Mutating a minibinder against a cupin domain

The target was a cupin type-2 domain-containing protein from Micromonosporaceae, and the sequence used may be just one domain of it. The binding site was a largely hydrophobic face of β-strands, edged by loops that carry charged residues.

Target sequence: MRIMTYPVEQGRDITDFGSSGVKFCPLTRIGRGGVAVMHVAAGGEIGRHPATVDQLFVVVAGRGSVCGHDGVWEPIATGKAAFWAAGEEHTTRADEPLVAVVIEVSQETVANHPAS

Starting binder: SSEDEGLSPEERFQRKIEAVIEVLLEFLIELMREGAFSKATSARVERLARRYEEAKGQPAEELMKFLQETVKILQ

A model of the two together, with the target as the first chain:
């Protein structure tokens, strides 16, 4: 087993969209995407917002609830993951301290206004 | 609406899922090379990487099954 320490205090606080208790810890950029860790404190929330890029939200510790565009809350915990397409509005709430690995696919589709 | 590239909405979704799988597999392979996994988990990662060669280009439904299997490495 490898030990990789990425202290929560070194993560960026996310306060956008009314978020509370959220830290974002970039890990790496790989290929056309990136991998990060999100920490959501117990009772914390990643406020509702549209996904900037396609993302997979893989819960590796804790539990909470998520919803996507339809506003229907679904439980999420270790053993589950949520996929949100770019532009899809979504929200995350943590019941316990929640840790997720986030895989994002970087692309320029939102900036494809250039003459082509 | 449709794109001039000839991709249907289903084909565009297929491409999105492929991109996610590829980033995830690249990450898992990097962790494996850093010694983060047991031998059993490393063998699973290697099998998934080889199987992806055959899964790429498949319909989104098949790619979603592959993604779900691959995500379990992290869980």
């Amino acid at each position: 087993m490898r030990i990789m320490t990425y202290p929560v205090e070194q993560g960026r606080d996310i306060t956008d969209f009314g978020s509370s208790g959220v830290k974002f810890c970039p890990l790496t950029r790989i290929g056309r995407g990136g991998v990060a860790v999100m920490h959501v404190a117990a009772g914390g929330e990643i406020g509702r917002h549209p996904a900037t890029v396609d993302q997979l939200f893989v819960v590796v510790a804790g539990r909470g609830s998520v919803c996507g565009h339809d506003g229907v809350w679904e439980p999420i915990a270790t053993g589950k993951a949520a996929f949100w397409a770019a532009g899809e509005e979504h929200t995350t709430r943590a019941d316990e301290p929640l840790v997720a690995v986030v895989i994002e696919v970087s692309q320029e589709t939102v900036a494809n206004h250039p003459a082509s | 609406s449709s794109e001039d590239e000839g991709l249907s909405p289903e084909e565009r979704f297929q491409r999105k899922i492929e991109a996610v799988i590829e980033v995830l597999l690249e990450f898992l392979i990097e962790l494996m090379r850093e010694g983060a996994f047991s031998k059993a988990t490393s063998a699973r990662v290697e099998r998934l990487a080889r199987r992806y060669e055959e899964a790429k280009g498949q319909p989104a439904e098949e790619l979603m099954k592959f993604l779900q299997e691959t995500v379990k490495i992290l869980q």

The binder was a helical, 75-residue miniprotein. Its first helix laid Phe13, Ile17, Val20, Val23, Leu24 and Phe27 against the target, while its Lys16 and Glu22 formed salt bridges to target Asp54 and Arg32. Its third helix added Leu67, Val71 and Leu74. Every structure and every change in binding described here was predicted, and none was measured.

1. Binder Val23 to Tyr was strongly disfavored by the calculation. The valine had rested against target Gly33 and Ile103, and with tyrosine there the binder could not be placed reliably. A glycine lets a helix approach closely, so there was probably little room for a ring. The starting design remained the running best.

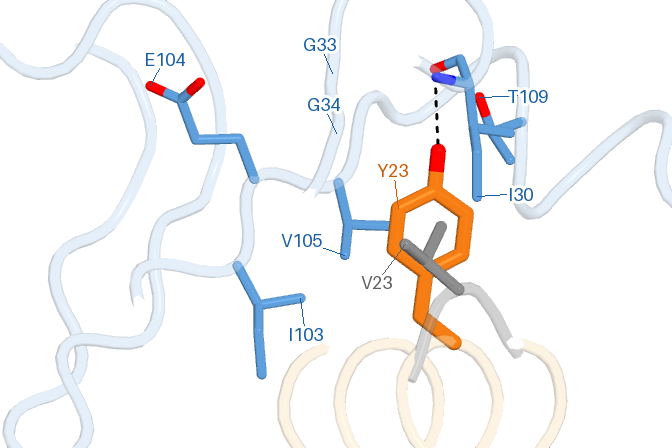
Binder Val23 to Tyr near target Gly33, Ile103 and Val105, with the old side chain gray, the new one orange and target residues blue. Throughout, dashed lines are the polar contacts of just the one model drawn; the discussion ignores those that don't recur across predictions.

2. Binder Val20 to Leu was strongly favored and became the running best. Valine had touched target Leu56 and Val105, and the longer leucine also reached Gln55, Phe83, Ile103 and Glu104. The binder shifted, bringing its Val23 onto target Val105 and pulling its Gln75 away from target Val58, Gly79 and Lys80. The gain could have come from fuller hydrophobic packing, the new pose, or both.

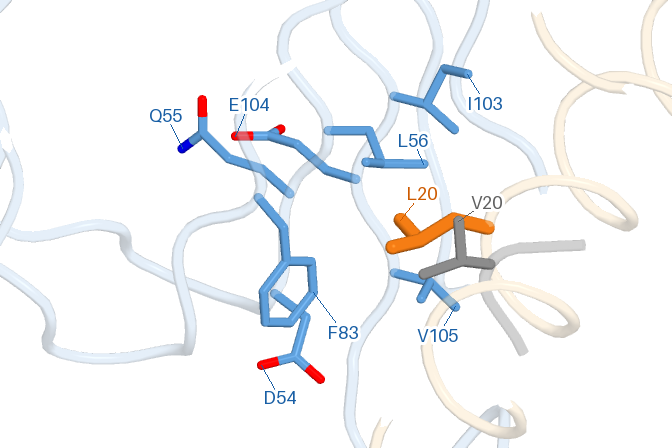
Binder Val20 to Leu among target Gln55, Leu56, Phe83, Ile103 and Val105.

3. Binder Phe27 to Val and Lys56 to Glu were together strongly favored, and both were carried forward. The valine kept the ring's contacts with target Leu27 and Val35 but gave up Thr28. Binder Val23 now reached target Ile30 and Arg32, and binder Glu22 paired with that arginine, suggesting that less bulk let the helix settle closer. Binder position 56, in a loop, had no lasting target contact in either form. This mutant alone could not divide the credit.

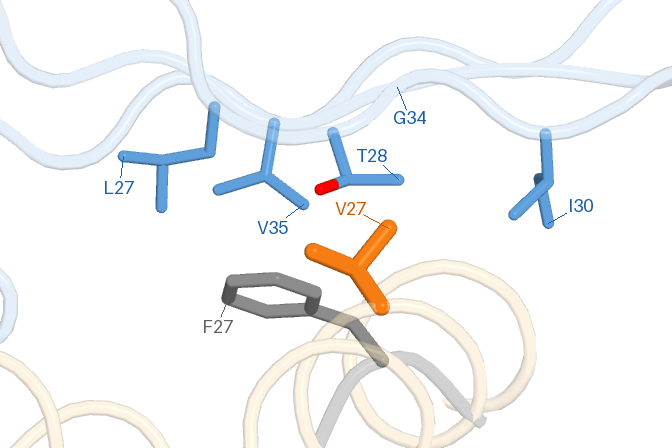
Binder Phe27 to Val beside target Leu27, Thr28, Ile30 and Val35.

4. The calculation strongly disfavored binder Phe37 to Trp. Neither ring at this loop position made steady contact with the target, although binder Glu30 lost its contact with target Thr28. The contacts offered little explanation for so large a penalty.

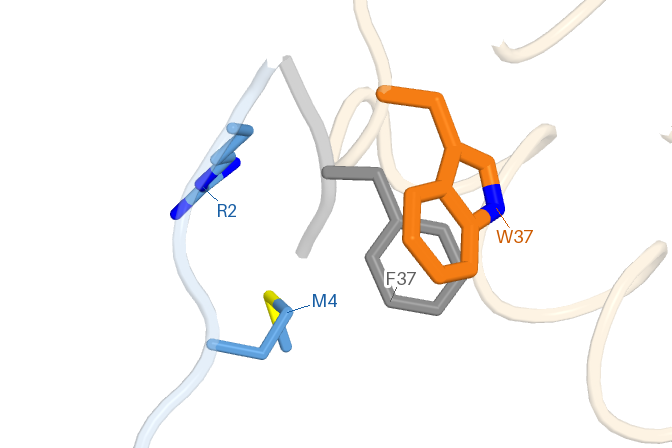
Binder Phe37 to Trp, shown with target Arg2 and Met4.

5. Pairing binder Glu30 to Lys with Leu31 to Phe gave a strongly disfavored mutant. The lysine lay against target Ile30, whereas the glutamate had touched Thr28. The phenylalanine reached target Met4, where leucine had only grazed Leu27 and Thr28. Further along the helix, binder Glu22 lost its salt bridge to target Arg32, and binder Ala19 and Val23 each lost some packing. Either the reversed charge or the added bulk may have unsettled the helix.

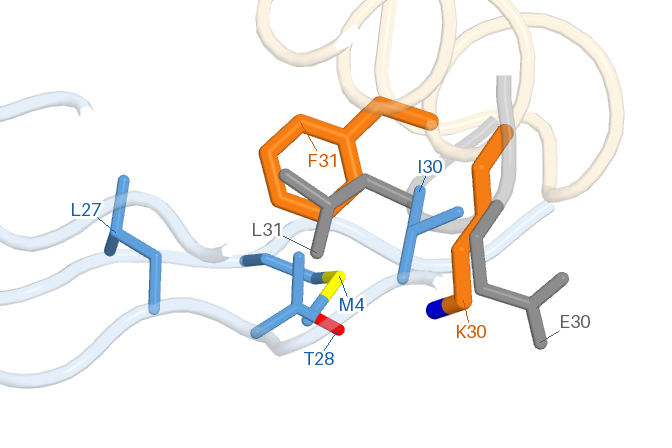
Binder Glu30 to Lys and Leu31 to Phe near target Met4, Leu27, Thr28 and Ile30.

6. Binder Gln68 to Phe, in the third helix, was favored and joined the running best. Glutamine had touched target Gly79 and hydrogen-bonded to its backbone. The ring gave up that bond but spread across target Val58, Gly79, Lys80 and Ala81, while binder Leu74 gained contact with target Tyr6. Covering this shallow, largely nonpolar patch appeared to be worth more than the hydrogen bond.

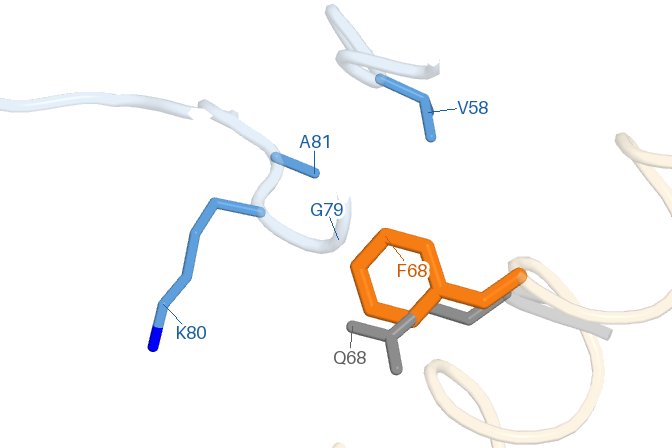
Binder Gln68 to Phe against target Val58, Gly79, Lys80 and Ala81.

7. With binder Leu74 to Tyr, the calculation strongly disfavored the mutant. Leucine had sat among target Tyr6, Leu27 and Val101, and the tyrosine version had no dependable bound structure. A longer, rigid side chain with a polar tip may not have fitted this hydrophobic spot.

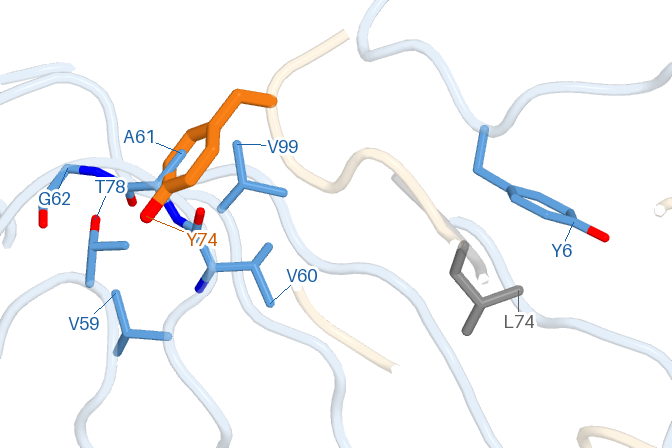
Binder Leu74 to Tyr, laid onto the earlier design's pose, near target Tyr6, Val60 and Val99.

8. Binder Leu20 to Ile, combined with Glu26 to Leu, was disfavored. Isoleucine kept the hydrophobic partners of position 20 but missed target Gln55 and Glu104. Leu26 still touched target Ile30 and reached His113, but could not replace the glutamate's salt bridge to Arg32. The pose moved, and binder Glu22 also let go of that arginine. The lost charge pairing was a plausible cause, though the two mutations were not separated.

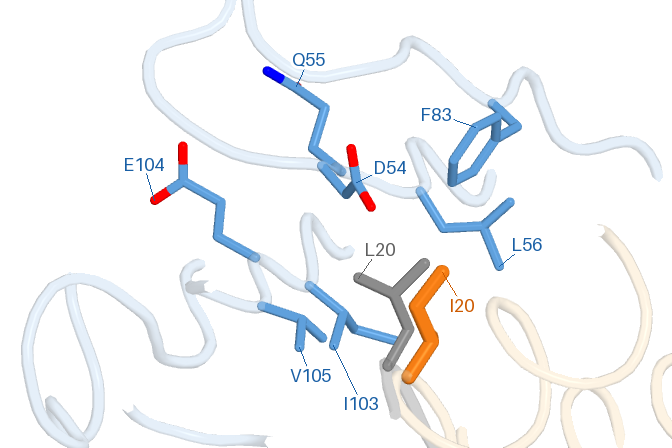
Binder Leu20 to Ile among target Leu56, Phe83, Ile103 and Val105.

9. Restoring the ring with binder Val27 to Phe was disfavored. Valine touched only target Val35 in the running best, while phenylalanine also reached Leu27, Thr28 and Ile30. In exchange, binder Val23 lost target Ile30 and Arg32, and binder Leu24 lost target Val35. The ring seemed to gain its own contacts at its neighbors' expense. Because binder Glu56 stayed in place, this supported a benefit from the valine itself.

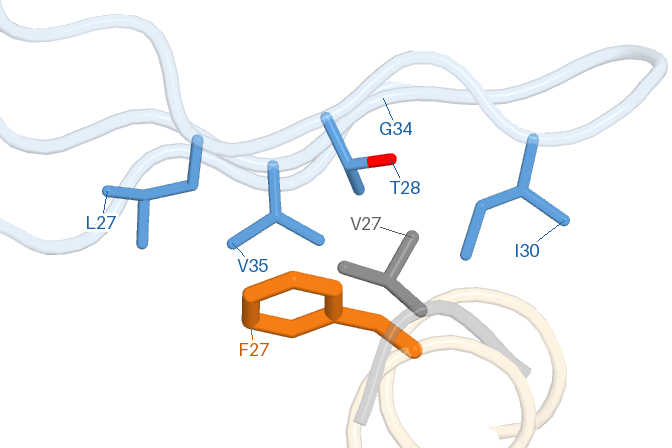
Binder Val27 to Phe beside target Leu27, Thr28, Ile30 and Val35.

10. Another reversal, binder Leu20 to Val, was neither favored nor disfavored, and leucine was kept. Valine held on to target Leu56, Ile103 and Val105 but fell short of Gln55, Phe83 and Glu104. Leucine's large advantage in mutant 2 evidently depended on context. The mutations adopted since then may have made its extra reach less important.

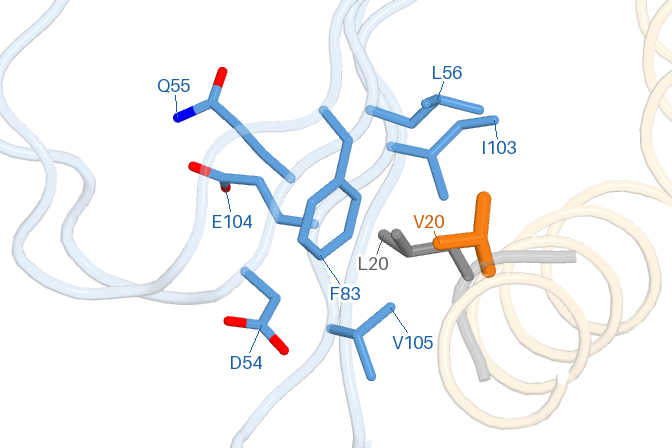
Binder Leu20 to Val among target Leu56, Phe83, Ile103 and Val105.

11. The calculation strongly disfavored binder Lys16 to Tyr together with Leu20 to Arg. Tyrosine touched target Asp54 and Phe83 but gave up the salt bridge to Asp54. Arginine lay against target Leu56, Ile103 and Val105, and binder Val23 lost contact with the latter two. Breaking a charge pair and putting a charge among hydrophobic residues could each have been costly.

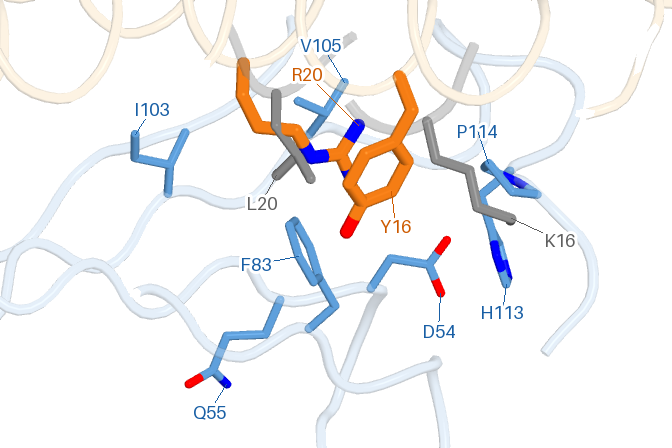
Binder Lys16 to Tyr and Leu20 to Arg near target Asp54, Phe83, Ile103 and Val105.

12. Binder Leu20 to Met left the calculation about even, so the running best stood. Methionine kept nearly all of leucine's partners, exchanging target Glu104 for Asp54. A flexible, nonpolar chain appeared to serve as well as leucine here.

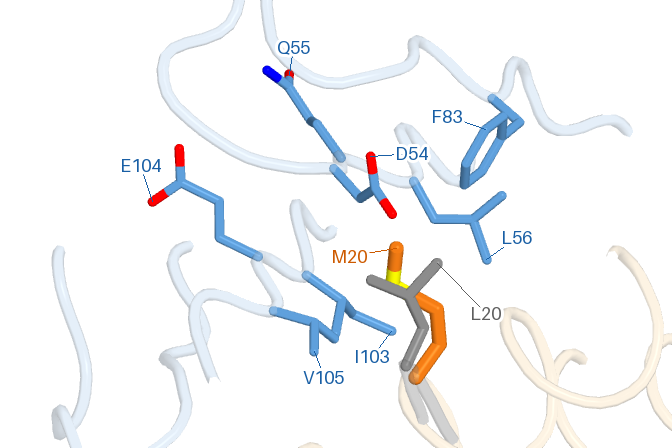
Binder Leu20 to Met among target Asp54, Leu56, Phe83 and Ile103.

13. Binder Val23 to Tyr, now made on the current running best, was strongly disfavored again. This time a bound structure emerged, with tyrosine hydrogen-bonded to the backbone of target Ile30, Gly33 and Gly34. It lacked valine's contacts with target Arg32 and Ile103, however. Binder Glu22 lost its salt bridge, and binder Ala19 and Glu26 lost packing. The new hydrogen bonds apparently could not pay for crowding this close-fitting part of the interface.

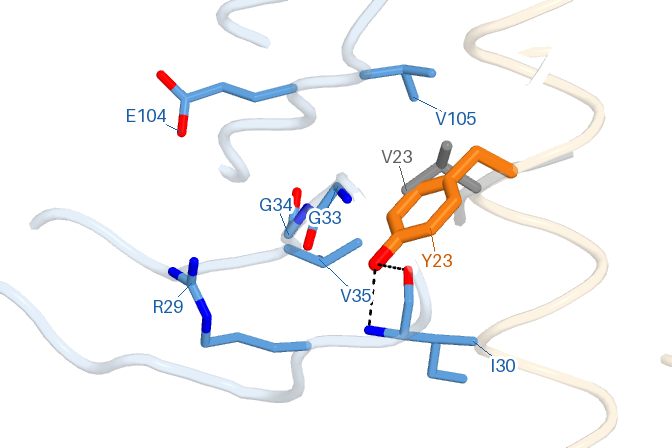
Binder Val23 to Tyr beside target Ile30, Gly33, Gly34 and Val35.

14. Changing binder Leu20 to Tyr and Leu24 to Ile produced a strongly disfavored mutant. Tyrosine kept most of leucine's packing and hydrogen-bonded to the backbone of target Asp54 and Gln55. Ile24 touched target Val35 and Ile103, just as leucine had. In the third helix, binder Met64 lost target Leu56 and binder Leu67 lost target Val58. The ring may have wedged that helix away, although the isoleucine could not be ruled out as a cause.

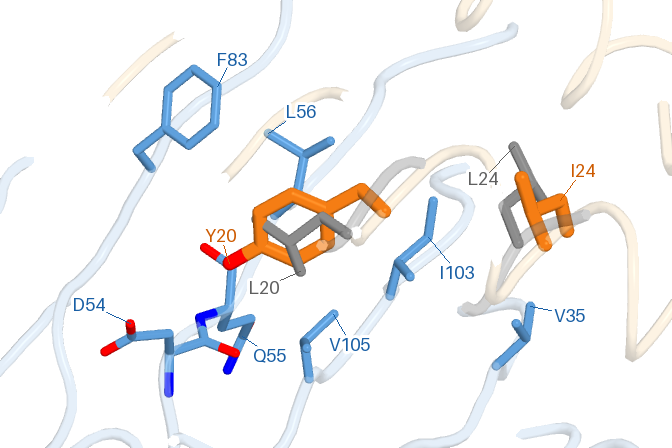
Binder Leu20 to Tyr and Leu24 to Ile near target Val35, Asp54, Gln55 and Ile103.

15. Binder Val71 to Ser was disfavored by the calculation. Serine kept the contact with target Val101 and added Val58, but it placed a hydroxyl against nonpolar side chains. Nearby, binder Phe68 slid from target Val58 and Lys80 toward Val60 and Thr78. The valine probably suited this surface better and helped hold the ring in position.

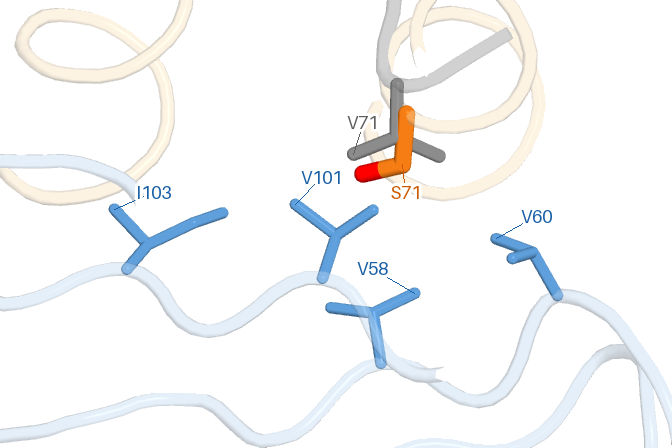
Binder Val71 to Ser near target Val58, Val60 and Val101.

16. For binder Gly35 to Asp, the calculation showed no real preference, and glycine stayed. This loop glycine had only brushed target Met1 and Arg2, and aspartate formed no lasting contact. The position seemed too peripheral for the added charge to matter.

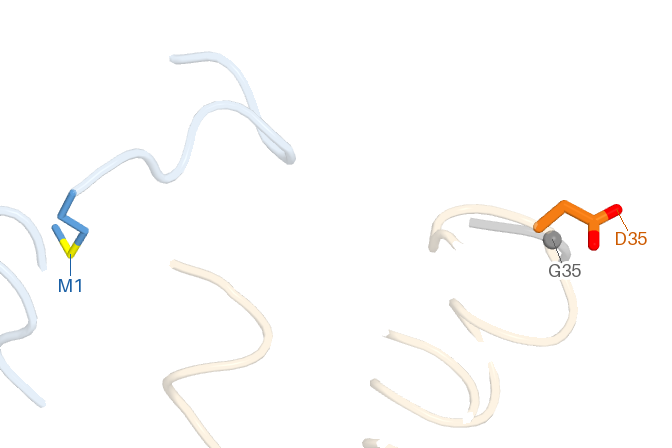
Binder Gly35 to Asp, shown with target Met1.

17. Binder Glu26 to Lys plus Val71 to Glu was strongly disfavored. Glu26 had touched target Ile30 and paired with Arg32, and Val71 had rested on target Val101. The mutant could not be positioned with confidence, so its contacts were unknown. A lysine facing an arginine and a carboxylate on a hydrophobic strand were both likely liabilities.

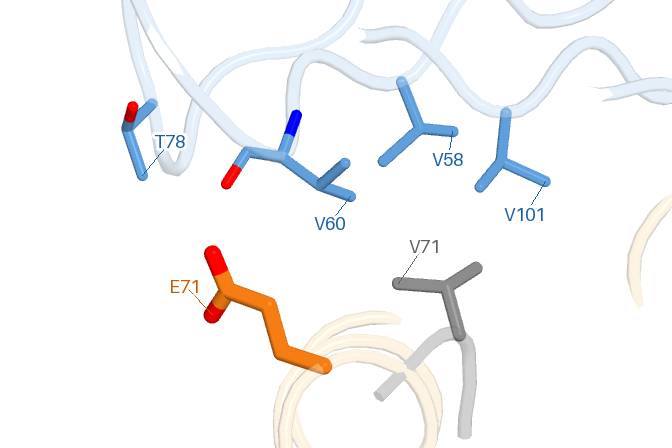
Binder Val71 to Glu, laid onto the earlier design's pose, near target Val58, Val60 and Val101.

18. The calculation disfavored binder Leu31 to Phe combined with Phe37 to Met. Phe31 kept leucine's contact with target Leu27 and added Met4, while Met37 lost the old ring's faint touch on target Met1. Binder Glu34 lost its hydrogen bond to target Thr28, and binder Leu74 left target Tyr6. Both mutants containing Phe31 were disfavored, but each carried another mutation, so its own effect remained uncertain.

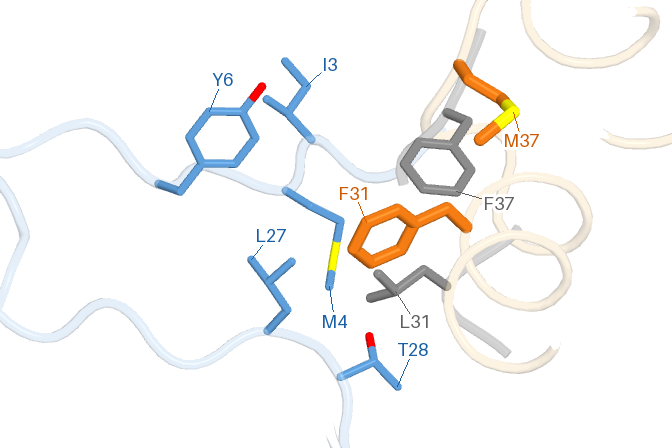
Binder Leu31 to Phe and Phe37 to Met near target Ile3, Met4, Leu27 and Thr28.

The best design overall was mutant 6, which carried Val20 to Leu, Phe27 to Val, Lys56 to Glu and Gln68 to Phe. It was strongly favored over the starting binder, and its interface was predicted with confidence.

Final binder: SSEDEGLSPEERFQRKIEALIEVLLEVLIELMREGAFSKATSARVERLARRYEEAEGQPAEELMKFLFETVKILQ

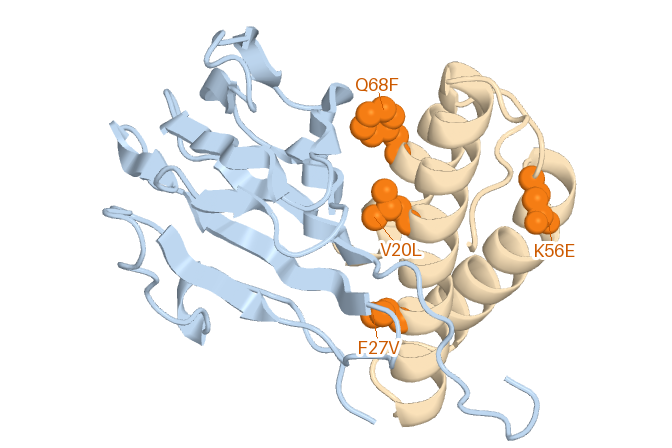
The final complex, with the target pale blue, the binder pale orange and the side chains that differ from the start as orange spheres.

For this target, the predictions favored a nonpolar core of modestly sized side chains. Binder position 20, facing target Leu56, Ile103 and Val105, accepted leucine, methionine or valine in the final design. Valine was preferred to an aromatic ring at binder position 23, against target Gly33 and Gly34, and at position 27, over target Val35. Between them, binder Leu24 covered target Val35 and Ile103. In the third helix, the predictions favored phenylalanine at 68 across target Val58 and Ala81, with valine at 71 and leucine at 74 against target Val101.

At the rim, the favored design paired binder Lys16 with target Asp54, and binder Glu22 and Glu26 with target Arg32, though none of these was mutated alone. The predictions argued against tyrosine at binder positions 23 and 74, phenylalanine at 27, tryptophan at 37 and serine at 71. Less certainly, they also argued against charges at 20 or 71 and rings at 20 or 31. Extra contacts or hydrogen bonds from one side chain were generally not favored when its neighbors lost their packing as a result.